Q: The target is a tail assembly chaperone E/41/14-like protein from Enterobacterales, or possibly one domain of it, and the binder is a nanobody.

Target sequence: MSEQNENIVILEEPIKRGDTLITQIEIIKPNAGHLRGIGLAALANADVDALTVILPRITVPNLTTQDCKSLHLPDLIAMAGKVIGFLSPKSEQ

Starting nanobody: QVQLQESGGGLVQAGGSLRLSCAASAALSSLPITGWYRQAPGKERAAAAAAFSGGALLAADSVKGRFTISRDNAKNTVYLQMNSLKPEDTAVYYCAAYRFLGGPTTYWGQGTQVTVSS

Structure prediction before any mutation:
Amino acid sequence: MSEQNENIVILEEPIKRGDTLITQIEIIKPNAGHLRGIGLAALANADVDALTVILPRITVPNLTTQDCKSLHLPDLIAMAGKVIGFLSPKSEQ
Amino acid sequence: QVQLQESGGGLVQAGGSLRLSCAASAALSSLPITGWYRQAPGKERAAAAAAFSGGALLAADSVKGRFTISRDNAKNTVYLQMNSLKPEDTAVYYCAAYRFLGGPTTYWGQGTQVTVSS
């Protein structure tokens, strides 16, 4: 039974990478290394600077800092939700 | 449970301005992202603007420079100032709030109609 990849964001505005078009991004659960140098309170408050630092570390394919700064608003909101969700207790049915 | 109540919609001529308000039943400090979405007839709901509690205030490219989102934490109210309105801005505007404590939850208002006449 595959429930996986609820942590995928489908981009409303695909990102071009040379000849490749990135249309979706998986956001993996951060570990302590990914969180190094990042304030947890800043992430919990959806601080955009903090998001721009962590997203390159936890996205598949990896986003660059410039990619993060250029995200369209709906894509940024979706990614923020996934990141902050990992910092919260489990979603409840 | 967060309740959101929009107000301020209406009919306006092109080039005009409107200010939408969204009163929240929870402290805005507990809502990391609050925003405005809009749905034009026959189209999908799309984000127009968002306020991030870390301080960022962002607008979609289609309205950048014309729409400004702001928050008043003392009144638990989010505003959307809409200037230089165009007929294309005609839509139902929804306030949204994102709460991530205990898992991600999105709360929506009932929507307020904005109609921009030429």
């Amino acid at each position: 039974m595959s429930e996986q990849n609820e942590n995928i964001v489908i981009l409303e505005e695909p990102i071009k990478r040379g000849d490749t078009l990135i249309t979706q991004i998986e956001i993996i659960k951060p570990n302590a290394g990914h969180l190094r140098g990042i304030g947890l309170a800043a992430l919990a408050n959806a601080d955009v600077d903090a998001l721009t630092v962590i997203l390159p570390r936890i996205t598949v394919p990896n986003l660059t800092t410039q990619d993060c700064k250029s995200l369209h608003l709906p894509d940024l909101i979706a990614m923020a939700g996934k990141v902050i969700g990992f910092l919260s207790p489990k979603s409840e049915q | 449970q967060v309740q959101l109540q929009e107000s301020g919609g209406g009919l306006v001529q092109a080039g005009g301005s409107l200010r939408l308000s969204c009163a929240a039943s929870a402290a805005l400090s507990s809502l990391p992202i609050t925003g405005w979405y809009r749905q034009a007839p026959g189209k999908e709901r799309a984000a127009a603007a968002a306020a991030f509690s870390g301080g960022a205030l962002l607008a979609a490219d289609s309205v950048k420079g014309r729409f400004t989102i702001s928050r008043d934490n003392a009144k638990n109210t989010v505003y959307l100032q809409m200037n230089s309105l165009k007929p294309e801005d005609t839509a139902v505007y929804y306030c949204a709030a994102y709460r991530f404590l205990g898992g991600p939850t999105t709360y929506w208002g009932q929507g307020t109609q904005v109609t921009v006449s030429s």

Where does the nanobody sit?

A: On a largely hydrophobic, mostly helical site that includes target Val48, Leu73, Leu76, Ile77 and Ile84, along with polar Asn45 and Asp47. Numbering is sequential along each chain, with no antibody scheme. All structures and binding effects here are model predictions, so experiments could disagree.

Q: What happens when binder Ala50 goes to Tyr and Phe52 to Met?

A: The mutant is predicted to bind worse than the starting design. Both CDR2 residues originally rest against target Leu73, and Phe52 also reaches target Ala46, Val48 and Leu76. The mutant has no reliable placement, so crowding by tyrosine and loss of the ring at 52 are only possible explanations.

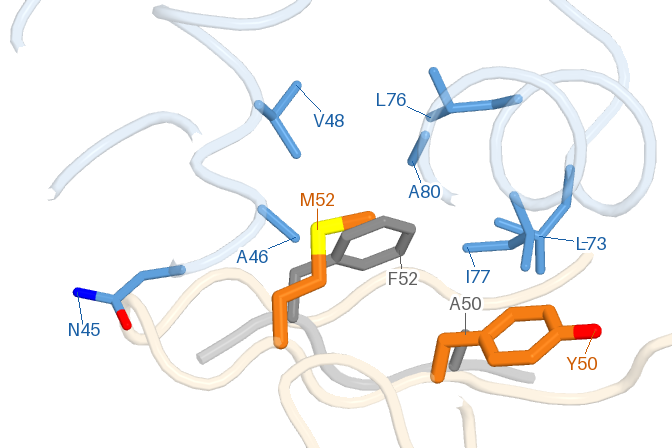
Binder Ala50 to Tyr and Phe52 to Met, with old side chains gray, new ones orange and target residues, including Val48 and Leu73, blue. These views use one predicted model apiece and draw its polar contacts as dashes; the text goes by what most predictions agree on, which may be fewer bonds.

Q: And binder Phe52 to Leu alone?

A: Predicted affinity is lower, and the model cannot settle on a pose. Leucine is still hydrophobic, which suggests that the patch around target Val48 and Leu73 also needs phenylalanine's size or flat shape.

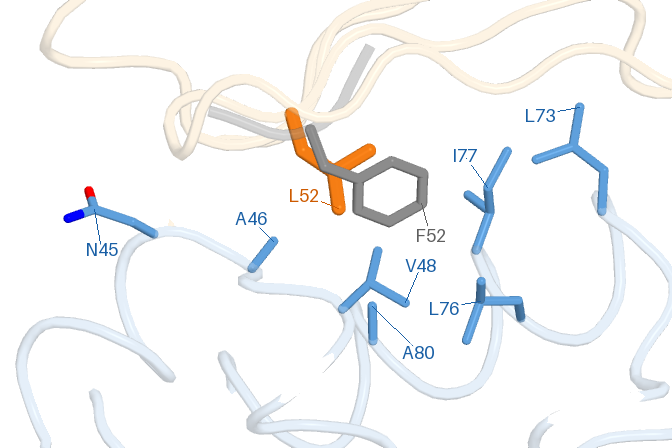
Binder Phe52 to Leu beside target Ala46, Val48, Leu73 and Leu76.

Q: What about binder Gly54 to Glu?

A: That change is computed to be unfavorable. The glycine's backbone hydrogen-bonds to the backbone of target Asn45, while the mutant's position is uncertain. A long acidic side chain near target Asp47 might disturb this arrangement.

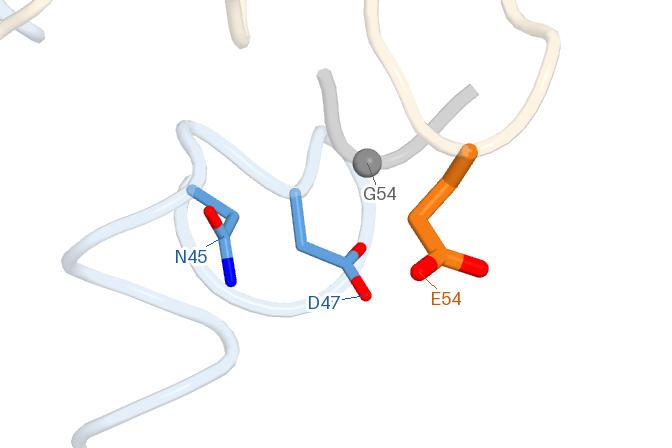
Binder Gly54 to Glu near target Asn45 and Asp47.

Q: Suppose binder Phe52 goes to Ile and Leu58 to Lys?

A: By the model, this mutant is less likely to bind. Both original side chains lie against target Leu73, and no dependable complex emerges without them. Removing the ring or putting a charge beside a nonpolar surface could each be responsible.

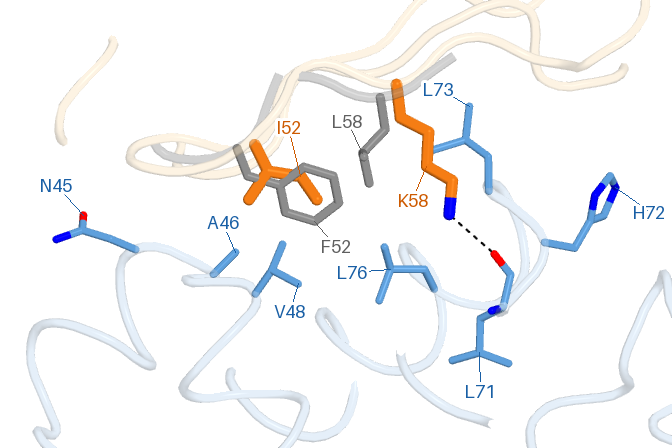
Binder Phe52 to Ile and Leu58 to Lys, with target Val48, His72 and Leu73.

Q: How does binder Pro104 to Ser fare?

A: Predicted binding is about the same, so the starting design stays. This CDR3 proline has no lasting contact with the target, and serine only grazes target Gly81. Binder Pro32 loses its contact with target Asn45, at no evident net cost.

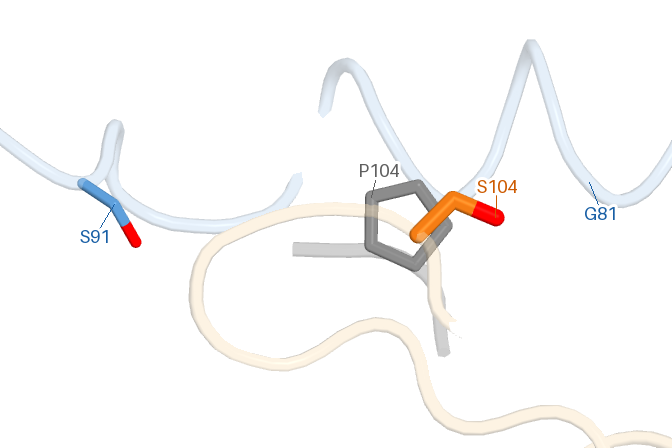
Binder Pro104 to Ser, with target Gly81 and Ser91.

Q: What does binder Leu58 to Phe do?

A: It is predicted to diminish binding. Leucine fits against target Leu73, and a larger, rigid ring may fit less comfortably, though there is no trustworthy pose to confirm that.

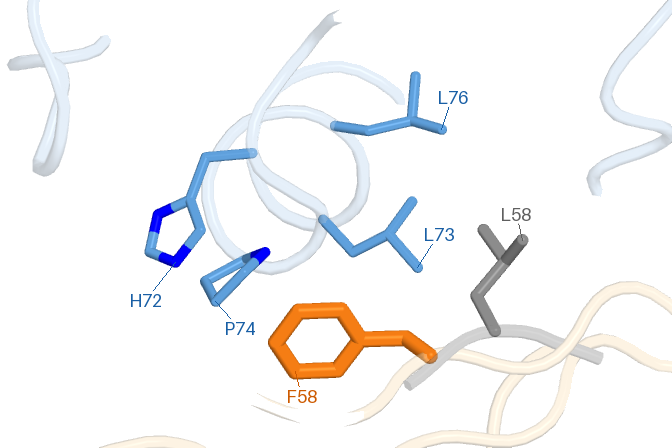
Binder Leu58 to Phe near target His72, Leu73, Pro74 and Leu76.

Q: And binder Ser53 to Gly?

A: Predicted affinity is much higher, and this becomes the best design so far. Glycine keeps the backbone hydrogen bond with target Asn45 and gives up the one from serine's side chain. The contacts therefore do not explain the gain. Glycine's flexibility may let CDR2 adopt its bound shape with less strain.

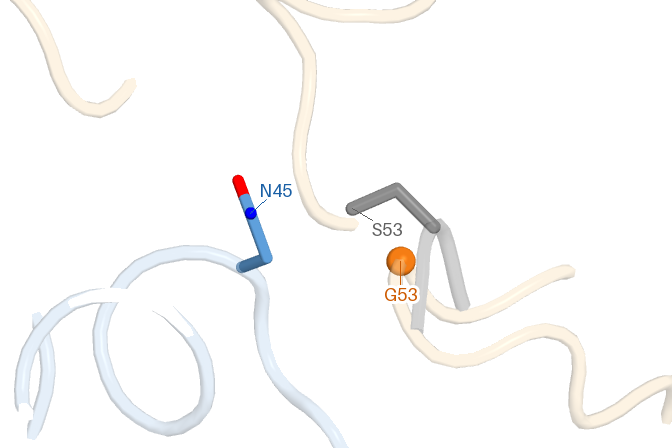
Binder Ser53 to Gly beside target Asn45.

Q: With Gly53 carried forward, what about binder Leu31 to Phe and Tyr98 to Leu?

A: The pair is predicted to boost binding greatly, and both join the best design so far. Position 31 has no steady target contact before or after, and Leu98 only brushes target Ile77, where tyrosine sat snugly.

Elsewhere, binder Leu101 gains contact with target Ile84 and Leu87, and binder Ile33 regains its starting contact with target Ile77. Binder Phe52 leaves target Ala46, and binder Phe100 loses a backbone hydrogen bond to target Ser88. The loops may be settling into better hydrophobic packing, but neither change can be credited alone.

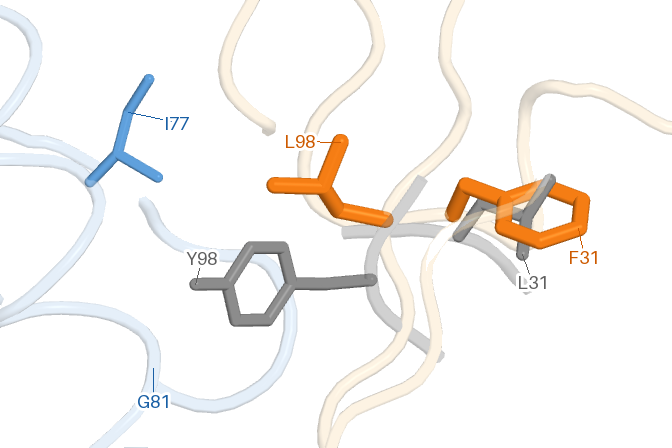
Binder Leu31 to Phe and Tyr98 to Leu, with target Ile77 and Gly81.

Q: From that design, what if binder Pro32 and Leu101 both go to Ser?

A: The mutant is predicted to bind far worse. Proline lies against target Asn45 and Ala46, whereas Ser32 keeps Asn45 and hydrogen-bonds to the backbone of target Ala44. Leucine covers target Ile84, Leu87 and Ser88, a region Ser101 merely skims. Binder Gly102 gains backbone hydrogen bonds with target Pro89 and Ser91, but the new polar contacts apparently cannot replace the lost packing.

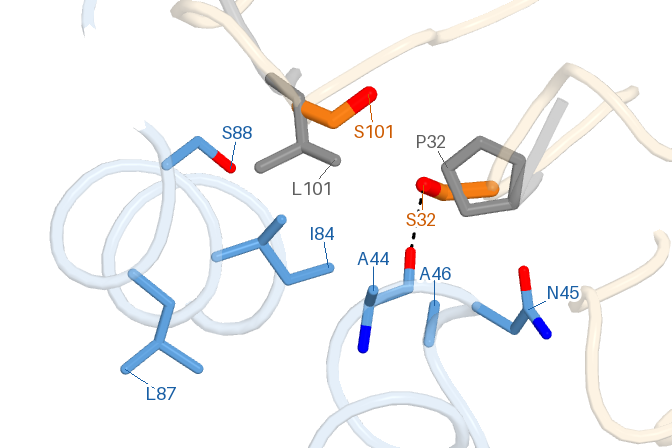
Binder Pro32 to Ser and Leu101 to Ser, with target Ala44, Asn45, Ile84 and Leu87.

Q: How about binder Gly54 to Asp with Leu58 to Phe?

A: This is computed to be strongly unfavorable. Gly54 now only brushes target Asp47, while aspartate adds packing and hydrogen bonds at target Asp47 and Val48 but brings its charge near acidic Asp47 and Asp49. Phe58 extends beyond target Leu73 to Val48 and Leu76, and binder Phe52 and Gly53 also gain contacts. Repulsion or an awkward fit of the ring may outweigh these additions.

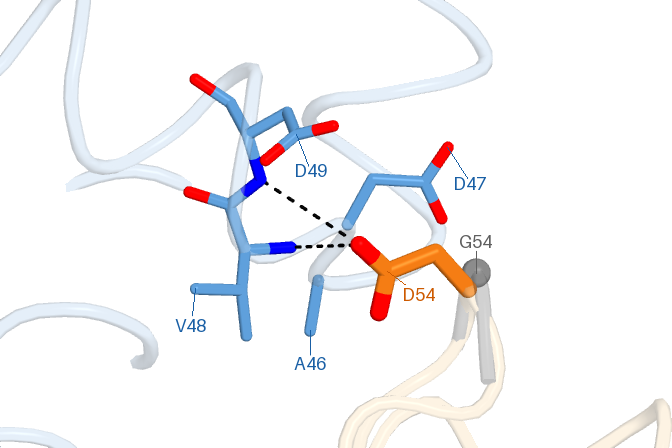
Binder Gly54 to Asp beside target Asp47, Val48 and Asp49.

Q: What if binder Phe52 and Leu58 both go to Trp?

A: Binding is much less likely, by the model. In the best design so far, Phe52 nestles among target Val48, Leu73, Leu76 and Ile77, with Leu58 also on Leu73. The mutant cannot be placed reliably, perhaps because the tryptophans overfill this space.

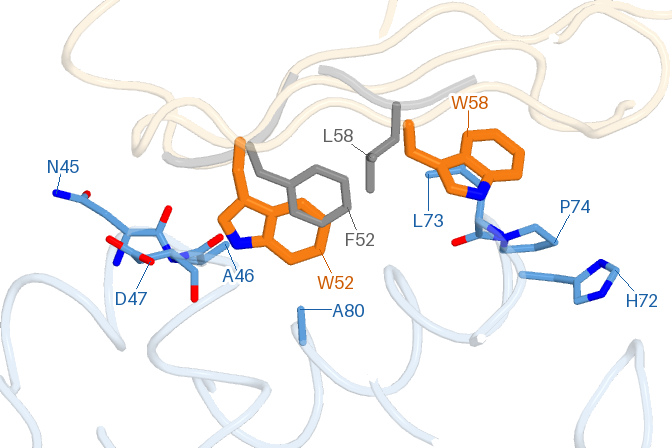
Binder Phe52 to Trp and Leu58 to Trp, overlaid on the earlier design's pose near target Ala46, His72 and Leu73.

Q: And binder Phe52 to Leu with Gly53 to Ala?

A: Predicted affinity is far lower, with no convincing pose. The changes remove the ring from the target's hydrophobic patch and add a methyl group where the binder's backbone meets target Asn45. Leu52 alone is already unfavorable in the starting design, so alanine's share is unknown.

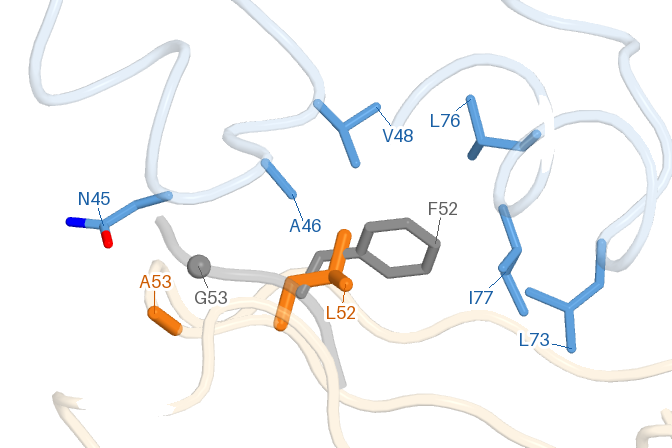
Binder Phe52 to Leu and Gly53 to Ala, superimposed on the earlier design's pose with target Asn45, Val48 and Leu73.

Q: What comes of binder Phe100 to Leu?

A: It is predicted to bind worse. Both side chains sit against target Gly81 and Ile84, so the contacts offer no clear reason. A glycine leaves a shallow spot on a helix, which a flat nonpolar ring may cover better.

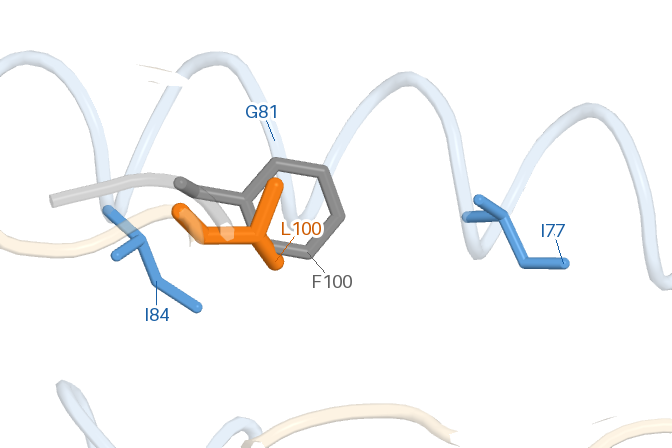
Binder Phe100 to Leu beside target Ile77, Gly81 and Ile84.

Q: Suppose binder Pro32 goes to Leu and Ile33 to Phe?

A: Together they are predicted to diminish binding sharply. In CDR1, Pro32 meets target Asn45 and Ala46, and Ile33 bridges target Ala46 and Ile77. The mutant's placement is unresolved, but added bulk or the loss of proline's rigidity could spoil that fit.

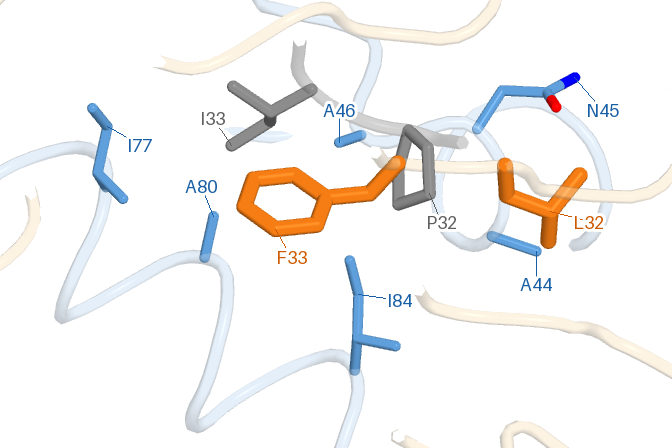
Binder Pro32 to Leu and Ile33 to Phe, with target Asn45, Ala46 and Ile77.

Q: What about binder Gly54 to Asp with Gly102 to Pro?

A: Predicted affinity is essentially unchanged, and neither change is kept. Asp54 hydrogen-bonds along target Asp47 to Asp49, again close to their like charges. Binder Gly53 gains a backbone bond with target Ala46, while Pro102 loses glycine's bond to target Ser88. Gains and losses may cancel. This also points to Phe58 as the likelier problem in the earlier Asp54 mutant, although Asp54 never appears alone.

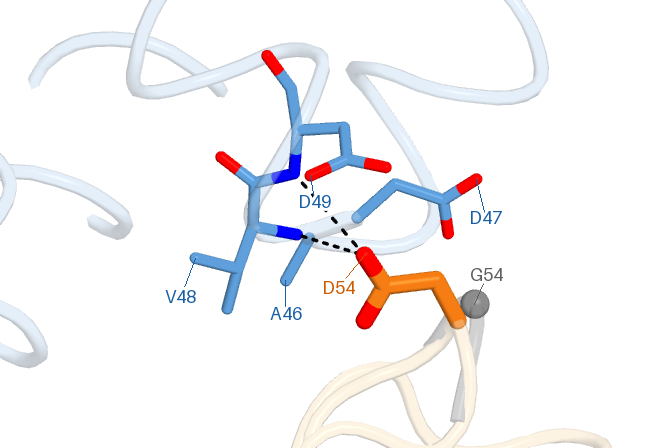
Binder Gly54 to Asp near target Ala46, Asp47, Val48 and Asp49.

Q: How does binder Phe52 to Tyr with Ala59 to Gly fare?

A: The model makes it far less likely to bind and finds no secure pose. Tyrosine would bring a hydroxyl into Phe52's nonpolar surroundings. Ala59 has only glancing contact with target Leu73, but glycine there might loosen the backbone, so either change could contribute.

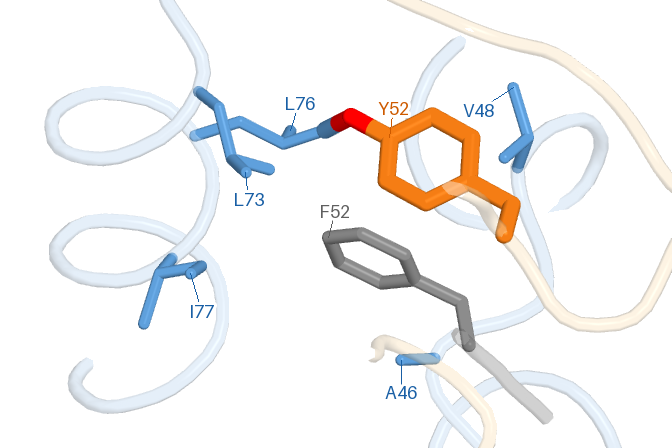
Binder Phe52 to Tyr among target Val48, Leu73, Leu76 and Ile77.

Q: And binder Phe100 to His?

A: That is computed to be highly unfavorable, and the mutant's pose is uncertain. Histidine is flat but smaller and more polar than phenylalanine, so it probably suits the surface at target Gly81 and Ile84 even less than leucine does.

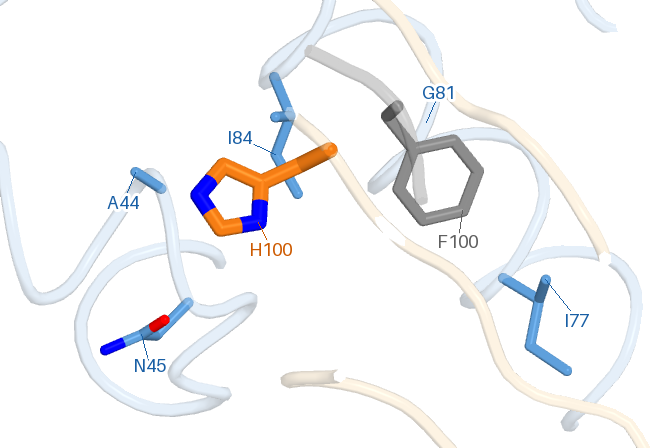
Binder Phe100 to His, overlaid on the earlier design's pose near target Ile77, Gly81 and Ile84.

Q: Which design is best overall?

A: The nanobody with Leu31 to Phe, Ser53 to Gly and Tyr98 to Leu. It is predicted to bind far better than the start, with a confidently modelled interface.

Its sequence: QVQLQESGGGLVQAGGSLRLSCAASAALSSFPITGWYRQAPGKERAAAAAAFGGGALLAADSVKGRFTISRDNAKNTVYLQMNSLKPEDTAVYYCAALRFLGGPTTYWGQGTQVTVSS

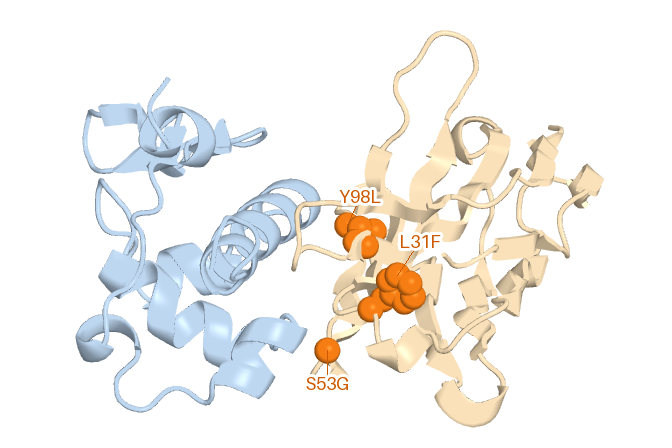
The whole final complex, with the target pale blue, the binder pale orange and the side chains that differ from the start as orange spheres.

Q: So what does this target want from a binder?

A: The predictions favor closely fitted hydrophobic side chains on two patches. Around target Val48 and Leu73, they favor binder Phe52 and Leu58, with alanines at 47, 50 and 56 alongside. Along target Gly81 to Leu87, they favor a nonpolar ring at binder 100 and probably leucine at 101. Binder Pro32 and Ile33 cover target Asn45, Ala46 and Ile77, though their evidence, like that for Leu101, comes from paired changes.

Glycine is favored at binder 53, where the backbone bonds to target Asn45, and binder Phe31 and Leu98 are favored together despite little direct contact. Hydrogen bonds from binder Asp61 to target His72 and binder Gly102 to target Ser88 complete the interface.

The predictions argue against replacing binder Phe52, enlarging Leu58, putting glutamate at 54, or trading hydrophobic packing for polar side chains, even when that adds hydrogen bonds.